# Designing a minibinder against a Luteimonas surface-adhesin E family protein

The target is a surface-adhesin E family protein from Luteimonas.

Target sequence: MTRLPPLLASLALLVTVAHTAQAARWLHVATTPGETVVEIDADAISGSGEQVQVWVRYLFGPDAGRVVAGQVAHQAVTLTRVDCGTRSSGVLESGYHDASGRVLRRQAYDAPRMEPIRQGSTMEAVAEQVCG

Starting binder sequence: QRARRPPLTRRQLDALRRFAAARVGVPVSDVEADEDPSRGAGPDDDDVVIFLVKRGAFVALILRGVRLSMAERLRLSAEAEAELDRILAADAR

Modelled complex:
């Protein structure tokens, strides 16, 4: 058994890339007064009991963009943990993208710092969608 | 990229807060500096959020209720990055 398995493994990688290339279905959750659009991947909510994880996308309004290492981020995508019982949230992963969709910075964390969800915040709107 | 460094101290973060507050002309209480990346992930539109990356440090600099044009934010970012560099260099001696 010489080189055929590597070719088959390469084909399998192409198939897995195609599966992971399916776009998330972004559900609109809120639009801020500054025109930042907040969305969640409603098809990929995970977790058990009171704790759920959800991908949140921020499409920043024209004056709301973040600056990341001297570059303008026009979008952010976070993997967010929401504790529905304590009404708190934290970020497990964050990615910041420029206007063309290029990743400016991605960061993951072992344990999110959970903070109370503030009344009237965009995270309260997210919690209403994922906590039921 | 693989460099690992200790977290910034409260004194170092406070020095950066004071720098940014003075540069913009706002009270220090309107400025946060934190190495927790979640601090800037979903703030409201009326905040200025700048992530500084220097010498392996990642700092969220947040100015609450402050309006700056994008050009002003980019300038503040460059100045704050230089200040962070000075703060980190002073402790490396």

All structures and effects described here are predictions from a structural model, unverified by measurement.

## Design 1: I50F

I50F leaves the binder with weaker predicted binding than the template, meaning the best design so far, here the starting sequence. Binder I50, in the second strand, rests against target V67, and phenylalanine keeps that contact. Elsewhere, binder S77 settles against V67, while binder D36 comes close to the like-charged target E115. The ring finds no new partner, so its bulk may simply disturb the fit.

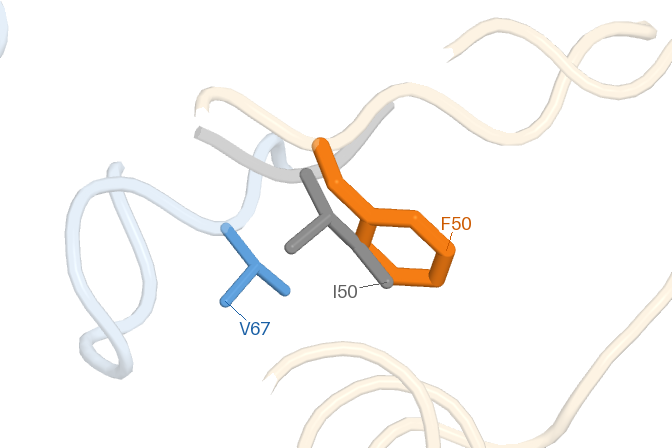
I50F beside target V67, with the old side chain in gray, the new one in orange and target residues in blue. Dashes in these pictures mark polar contacts in a single prediction; a bond that most other predictions lack is treated as absent in the text.

## Design 2: S77V

Once S77V is in the sequence, affinity is expected to be lower. Binder S77, in the second helix, only grazes target V67 and G70, whereas valine makes a real hydrophobic contact with V67. However, the backbone hydrogen bonds from binder V49 to target V67 and from binder F51 to target A69 disappear, as does the contact of binder I50 with V67. The branched side chain probably pries the paired strands apart.

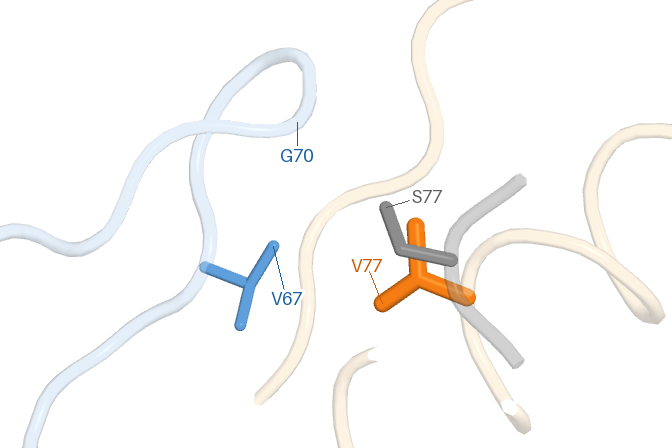
S77V with target V67 and G70.

## Design 3: I50V

As the model sees it, I50V is a non-event for binding. Valine still lies against target V67, and the backbone of binder P43 gains a hydrogen bond to target T122. A slightly smaller branched side chain seems to serve as well as isoleucine, which stays in the template.

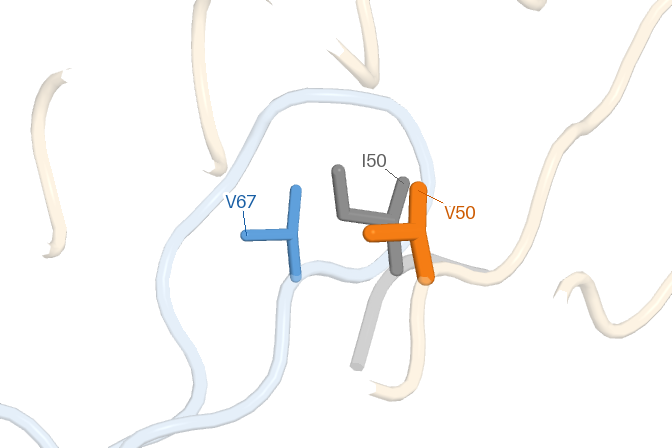
I50V with target V67.

## Design 4: F51A

Against the target, the F51A form is predicted to perform worse than the template. Binder F51, in the second strand, lays its ring against target R66, V68 and Y96, while its backbone bonds to target V67 and A69. Alanine keeps the backbone bonds and the V68 contact but cannot reach R66 or Y96. A new hydrogen bond from the backbone of binder A41 to Y96 apparently does not repay the lost packing.

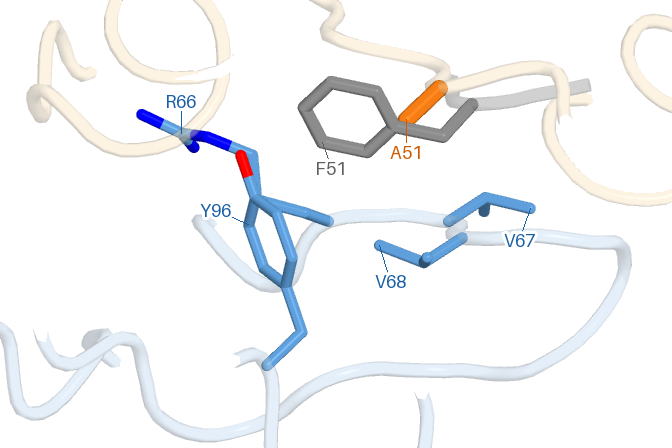
F51A with target R66, V67, V68 and Y96.

## Design 5: V53E

V53E gives the binder stronger predicted binding. Binder V53, further along the second strand, touches target A69 and R105, but cannot answer the arginine's positive charge. Glutamate forms a salt bridge with R105, and binder S77 also closes against target V67. Charge pairing is the likely source of the gain, and V53E becomes part of the template.

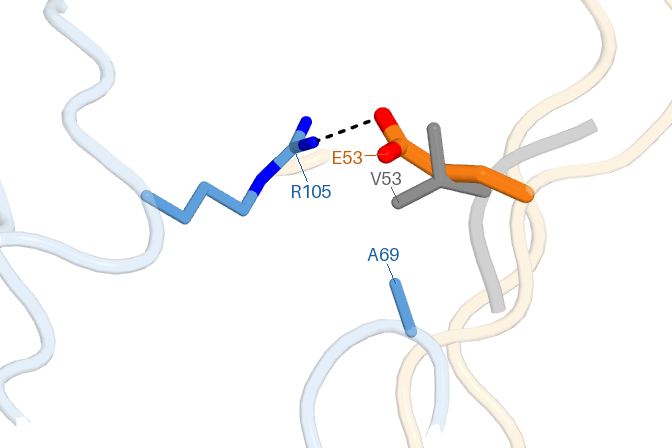
V53E with target A69 and R105.

## Design 6: R73L

With R73L in place, computed affinity is lower. Binder R73, in the second helix, donates hydrogen bonds to the backbone of target D63 and G65. Leucine has no side-chain donor and instead leans on target G65 and V67.

The neighborhood rearranges too. Binder D47 and V49 gain backbone hydrogen bonds to target R66 and G65, respectively, but binder G40 loses its bond to R66, and binder M70 and L74 lose contact with G65 and V67. This target loop seems to want a polar partner for its carbonyls.

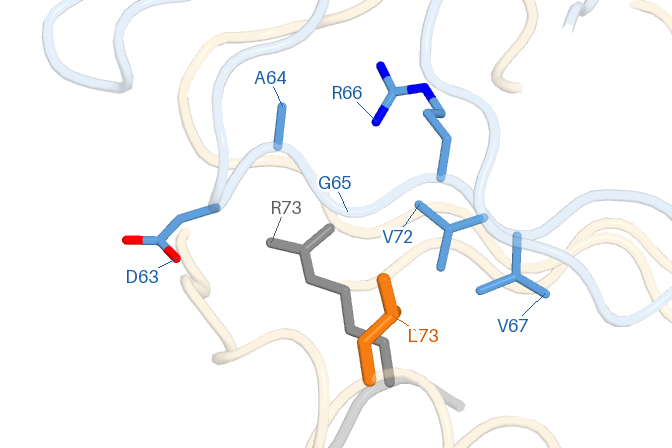
R73L with target D63, A64, G65, R66, V67 and V72.

## Design 7: P37N

By the model's account, P37N is a gain for binding. In the template, binder loop residue P37 sits against target Q107 and Y109, with a backbone hydrogen bond to Y109. Asparagine stays against Y109 and hydrogen-bonds to both residues.

Next door, binder S38 gains a backbone pairing with target V91, a contact with target P112 and a hydrogen bond to the backbone of target R113. Binder G40 gives up its bond to target R66, and binder A41 its contact with V91. Replacing rigid proline with a polar amide plausibly lets the loop seat better. The template now carries V53E/P37N.

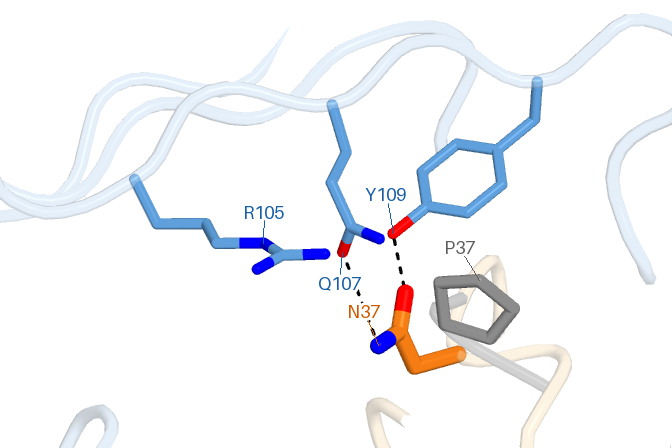
P37N with target R105, Q107 and Y109.

## Design 8: D36E

The D36E form is expected to perform worse against the target than the template does. Binder D36, in the same loop, lies against target R113 and forms a salt bridge with it. Glutamate has the same charge, yet loses R113 and merely brushes target Y109.

Binder F58 gains contact with target V68, but binder N37 loses its hydrogen bond to Y109, binder S38 its contact with target P112, and binder D47 its salt bridge with target R118. One extra methylene appears enough to put the loop out of register.

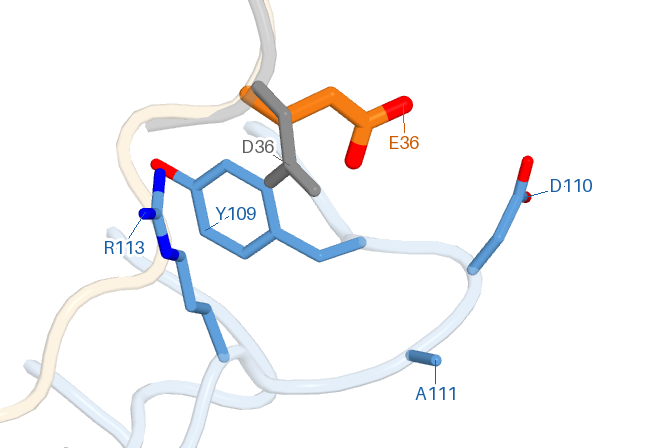
D36E with target Y109, D110, A111 and R113.

## Design 9: A22E

A22E leaves an equally good binder, according to the prediction. Position 22 lies in the binder's first helix, and neither alanine nor glutamate makes lasting contact with the target. The added charge presumably has nothing to act on, and the template is unchanged.

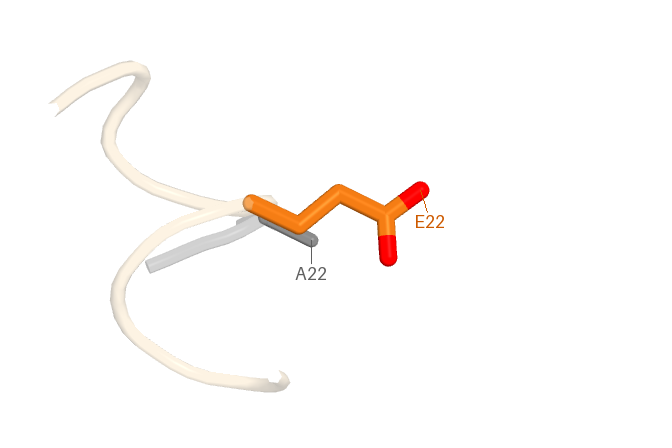
A22E, with no target residue near enough to be drawn.

## Design 10: R73Y

Once R73Y is in the sequence, predicted affinity is far lower. Binder R73 hydrogen-bonds to the backbone of target D63 and G65 and lies against target A64. Tyrosine keeps none of this and rests on target V67.

The effects reach the other side of the interface, where binder D34 and D36 lose their salt bridges to target R113, although the backbones of binder D36 and N37 gain hydrogen bonds to target Q107 and Y109. Like leucine, tyrosine fails to hold the target loop's backbone, and its rigid bulk may also shift the whole binder.

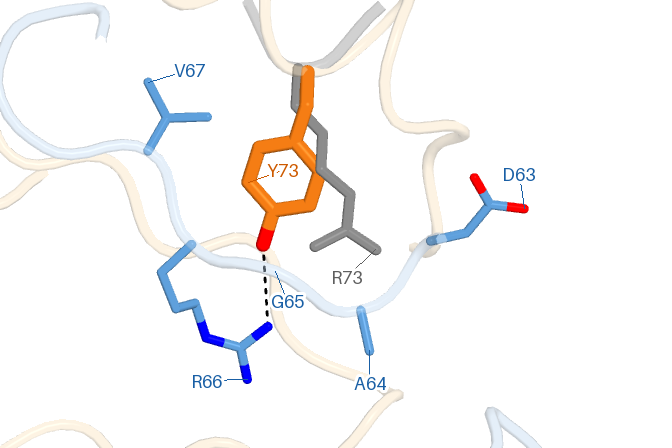
R73Y with target D63, A64, G65, R66 and V67.

## Design 11: E83L

In the model, E83L makes no real difference to binding. Binder E83 is in the second helix and has no persistent target contact, and neither does leucine. A hydrophobic side chain seems to earn nothing without a surface to cover, and it is not carried forward.

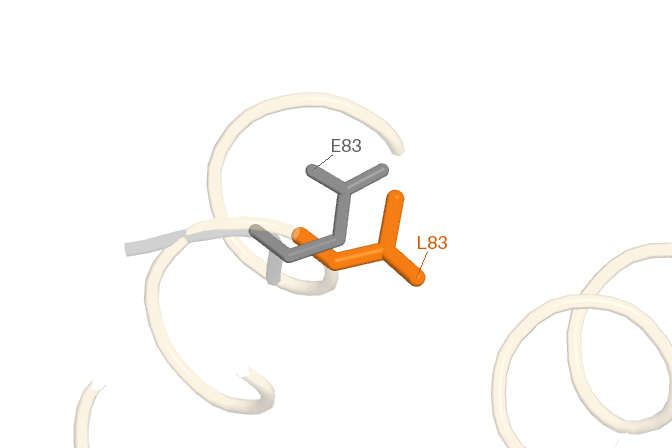
E83L, with no target residue close enough to appear.

## Design 12: F58Q

Against the target, the F58Q form is predicted to perform on a par with the template. Binder F58, in the third strand, rests against target R105, which glutamine hardly reaches. Binder F51 picks up contact with R105, while binder N37 loses its hydrogen bond to target Y109. The ring at 58 looks dispensable, perhaps because F51 can cover for it, but the template retains it.

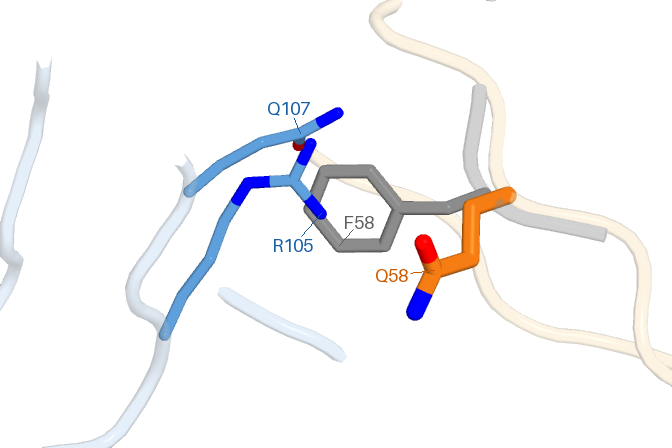
F58Q with target R105 and Q107.

## Design 13: R64Y

R64Y leaves the binder's predicted strength about the same. Binder R64, in the third strand, sits near the like-charged target R118. Tyrosine removes that pairing but makes no stable target contact of its own. Any repulsion was probably mild, and the template keeps arginine.

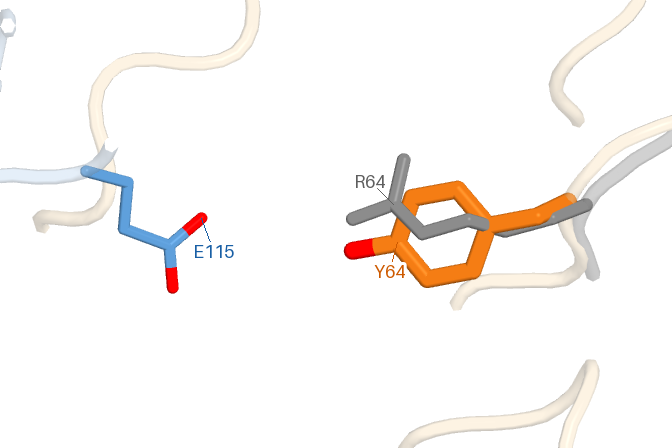
R64Y with target E115.

## Design 14: I50W

With I50W in the sequence, affinity is expected to drop. Tryptophan touches target V67, just as binder I50 does, so the contacts alone do not explain the loss. Since phenylalanine also fares worse and valine is tolerated, the position seems to suit a compact aliphatic side chain better than a ring.

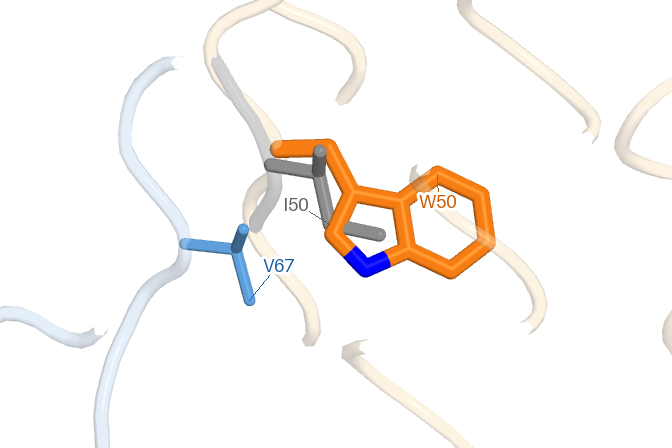
I50W with target V67.

## Design 15: E53D

As modelled, E53D is a loss for binding. In the current template, binder E53 only skims target A69 and R105, so the salt bridge seen in design 5 is not a constant feature. The shorter aspartate retains just the faint A69 contact.

Elsewhere, binder D34 loses its salt bridge with target R113, and the backbones of binder G40 and M70 lose hydrogen bonds to target S89 and D63. Glutamate's reach toward R105 may matter as well as its charge, though so light a contact makes this uncertain.

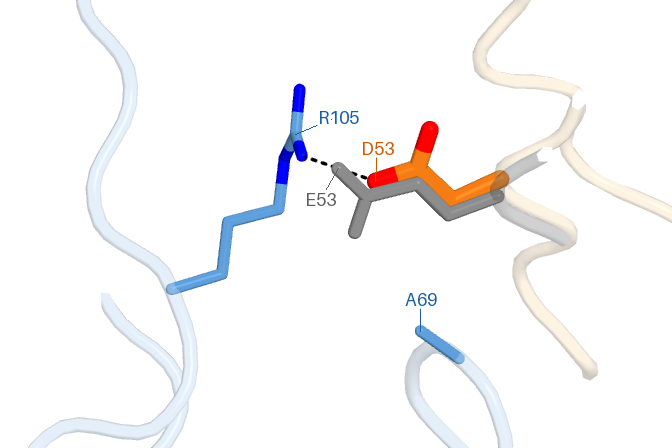
E53D with target A69 and R105.

## Design 16: F58Y

The F58Y form is computed to perform about as well as the template. Tyrosine preserves the contact of binder F58 with target R105 and adds a hydrogen bond to it. That bond may only replace one to water. As with glutamine, position 58 proves tolerant, and phenylalanine stays.

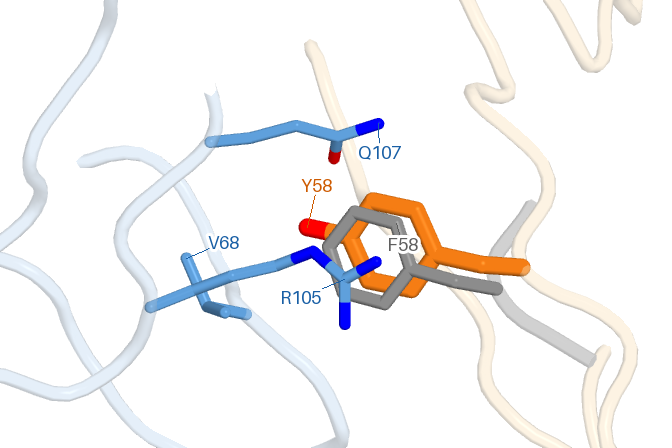
F58Y with target V68, R105 and Q107.

## Design 17: R39Y

R39Y leaves a binder predicted to be just as good. Binder loop residue R39 lies against target R113 and E115, forming a salt bridge with E115 while facing the like charge of R113. Tyrosine touches both but has neither charge interaction.

Binder E53 and M70 gain contact with target A69 and D63, respectively, and binder D36 loses its salt bridge to R113. The gains and losses seem to cancel, so the template stands.

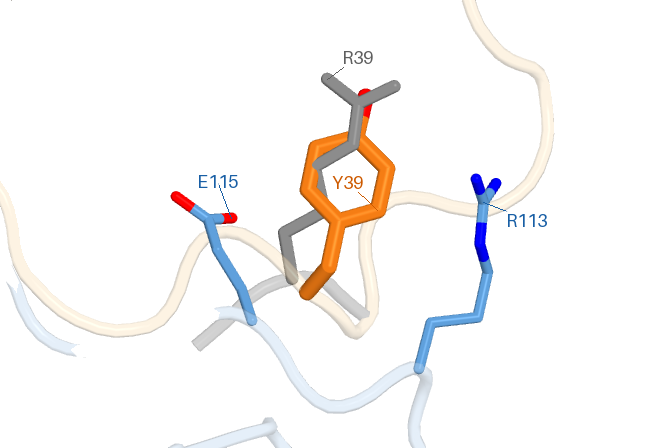
R39Y with target R113 and E115.

## The best design

The best design carries P37N/V53E. It is predicted to bind far better than the starting sequence, and its modelled interface is a confident one.

Final binder sequence: QRARRPPLTRRQLDALRRFAAARVGVPVSDVEADEDNSRGAGPDDDDVVIFLEKRGAFVALILRGVRLSMAERLRLSAEAEAELDRILAADAR

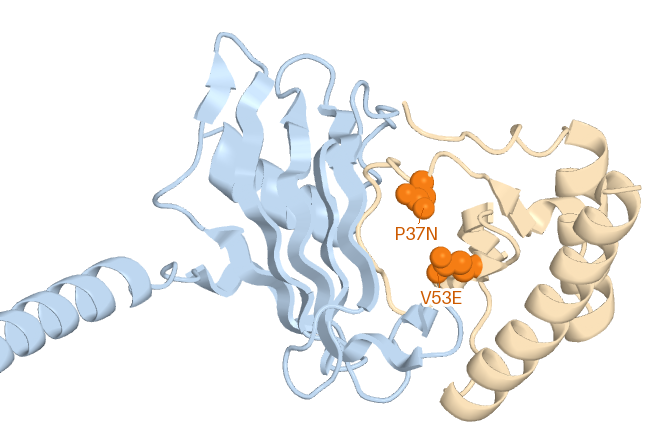
The whole final complex, with the target in pale blue, the binder in pale orange and the side chains that differ from the start as orange spheres.

## What this target wants from a binder

The predictions favor a binder strand whose backbone, at V49 and F51, pairs with target V67 and A69. Along that strand they favor isoleucine or valine at 50, a large side chain such as phenylalanine at 51 to reach target Y96, and glutamate over valine or aspartate at 53, near target R105. In the second helix they favor a small residue at 77 and arginine at 73, which bonds to the backbone of target D63 and G65.

In the binder's loop, the predictions favor aspartate at 36 for target R113 and asparagine at 37 for target Q107 and Y109. Binder D34 also pairs with R113, binder D44 and D47 pair with target R118, and binder M70 and L74 cover target V72, though none of these was substituted. Binder positions 22, 39, 58, 64 and 83 tolerate the substitutions tried.

The changes to avoid, on these predictions, are aromatic bulk at 50, trimming 51 to alanine, valine at 77, leucine or especially tyrosine at 73, and altering the length of the acidic side chains at 36 and 53.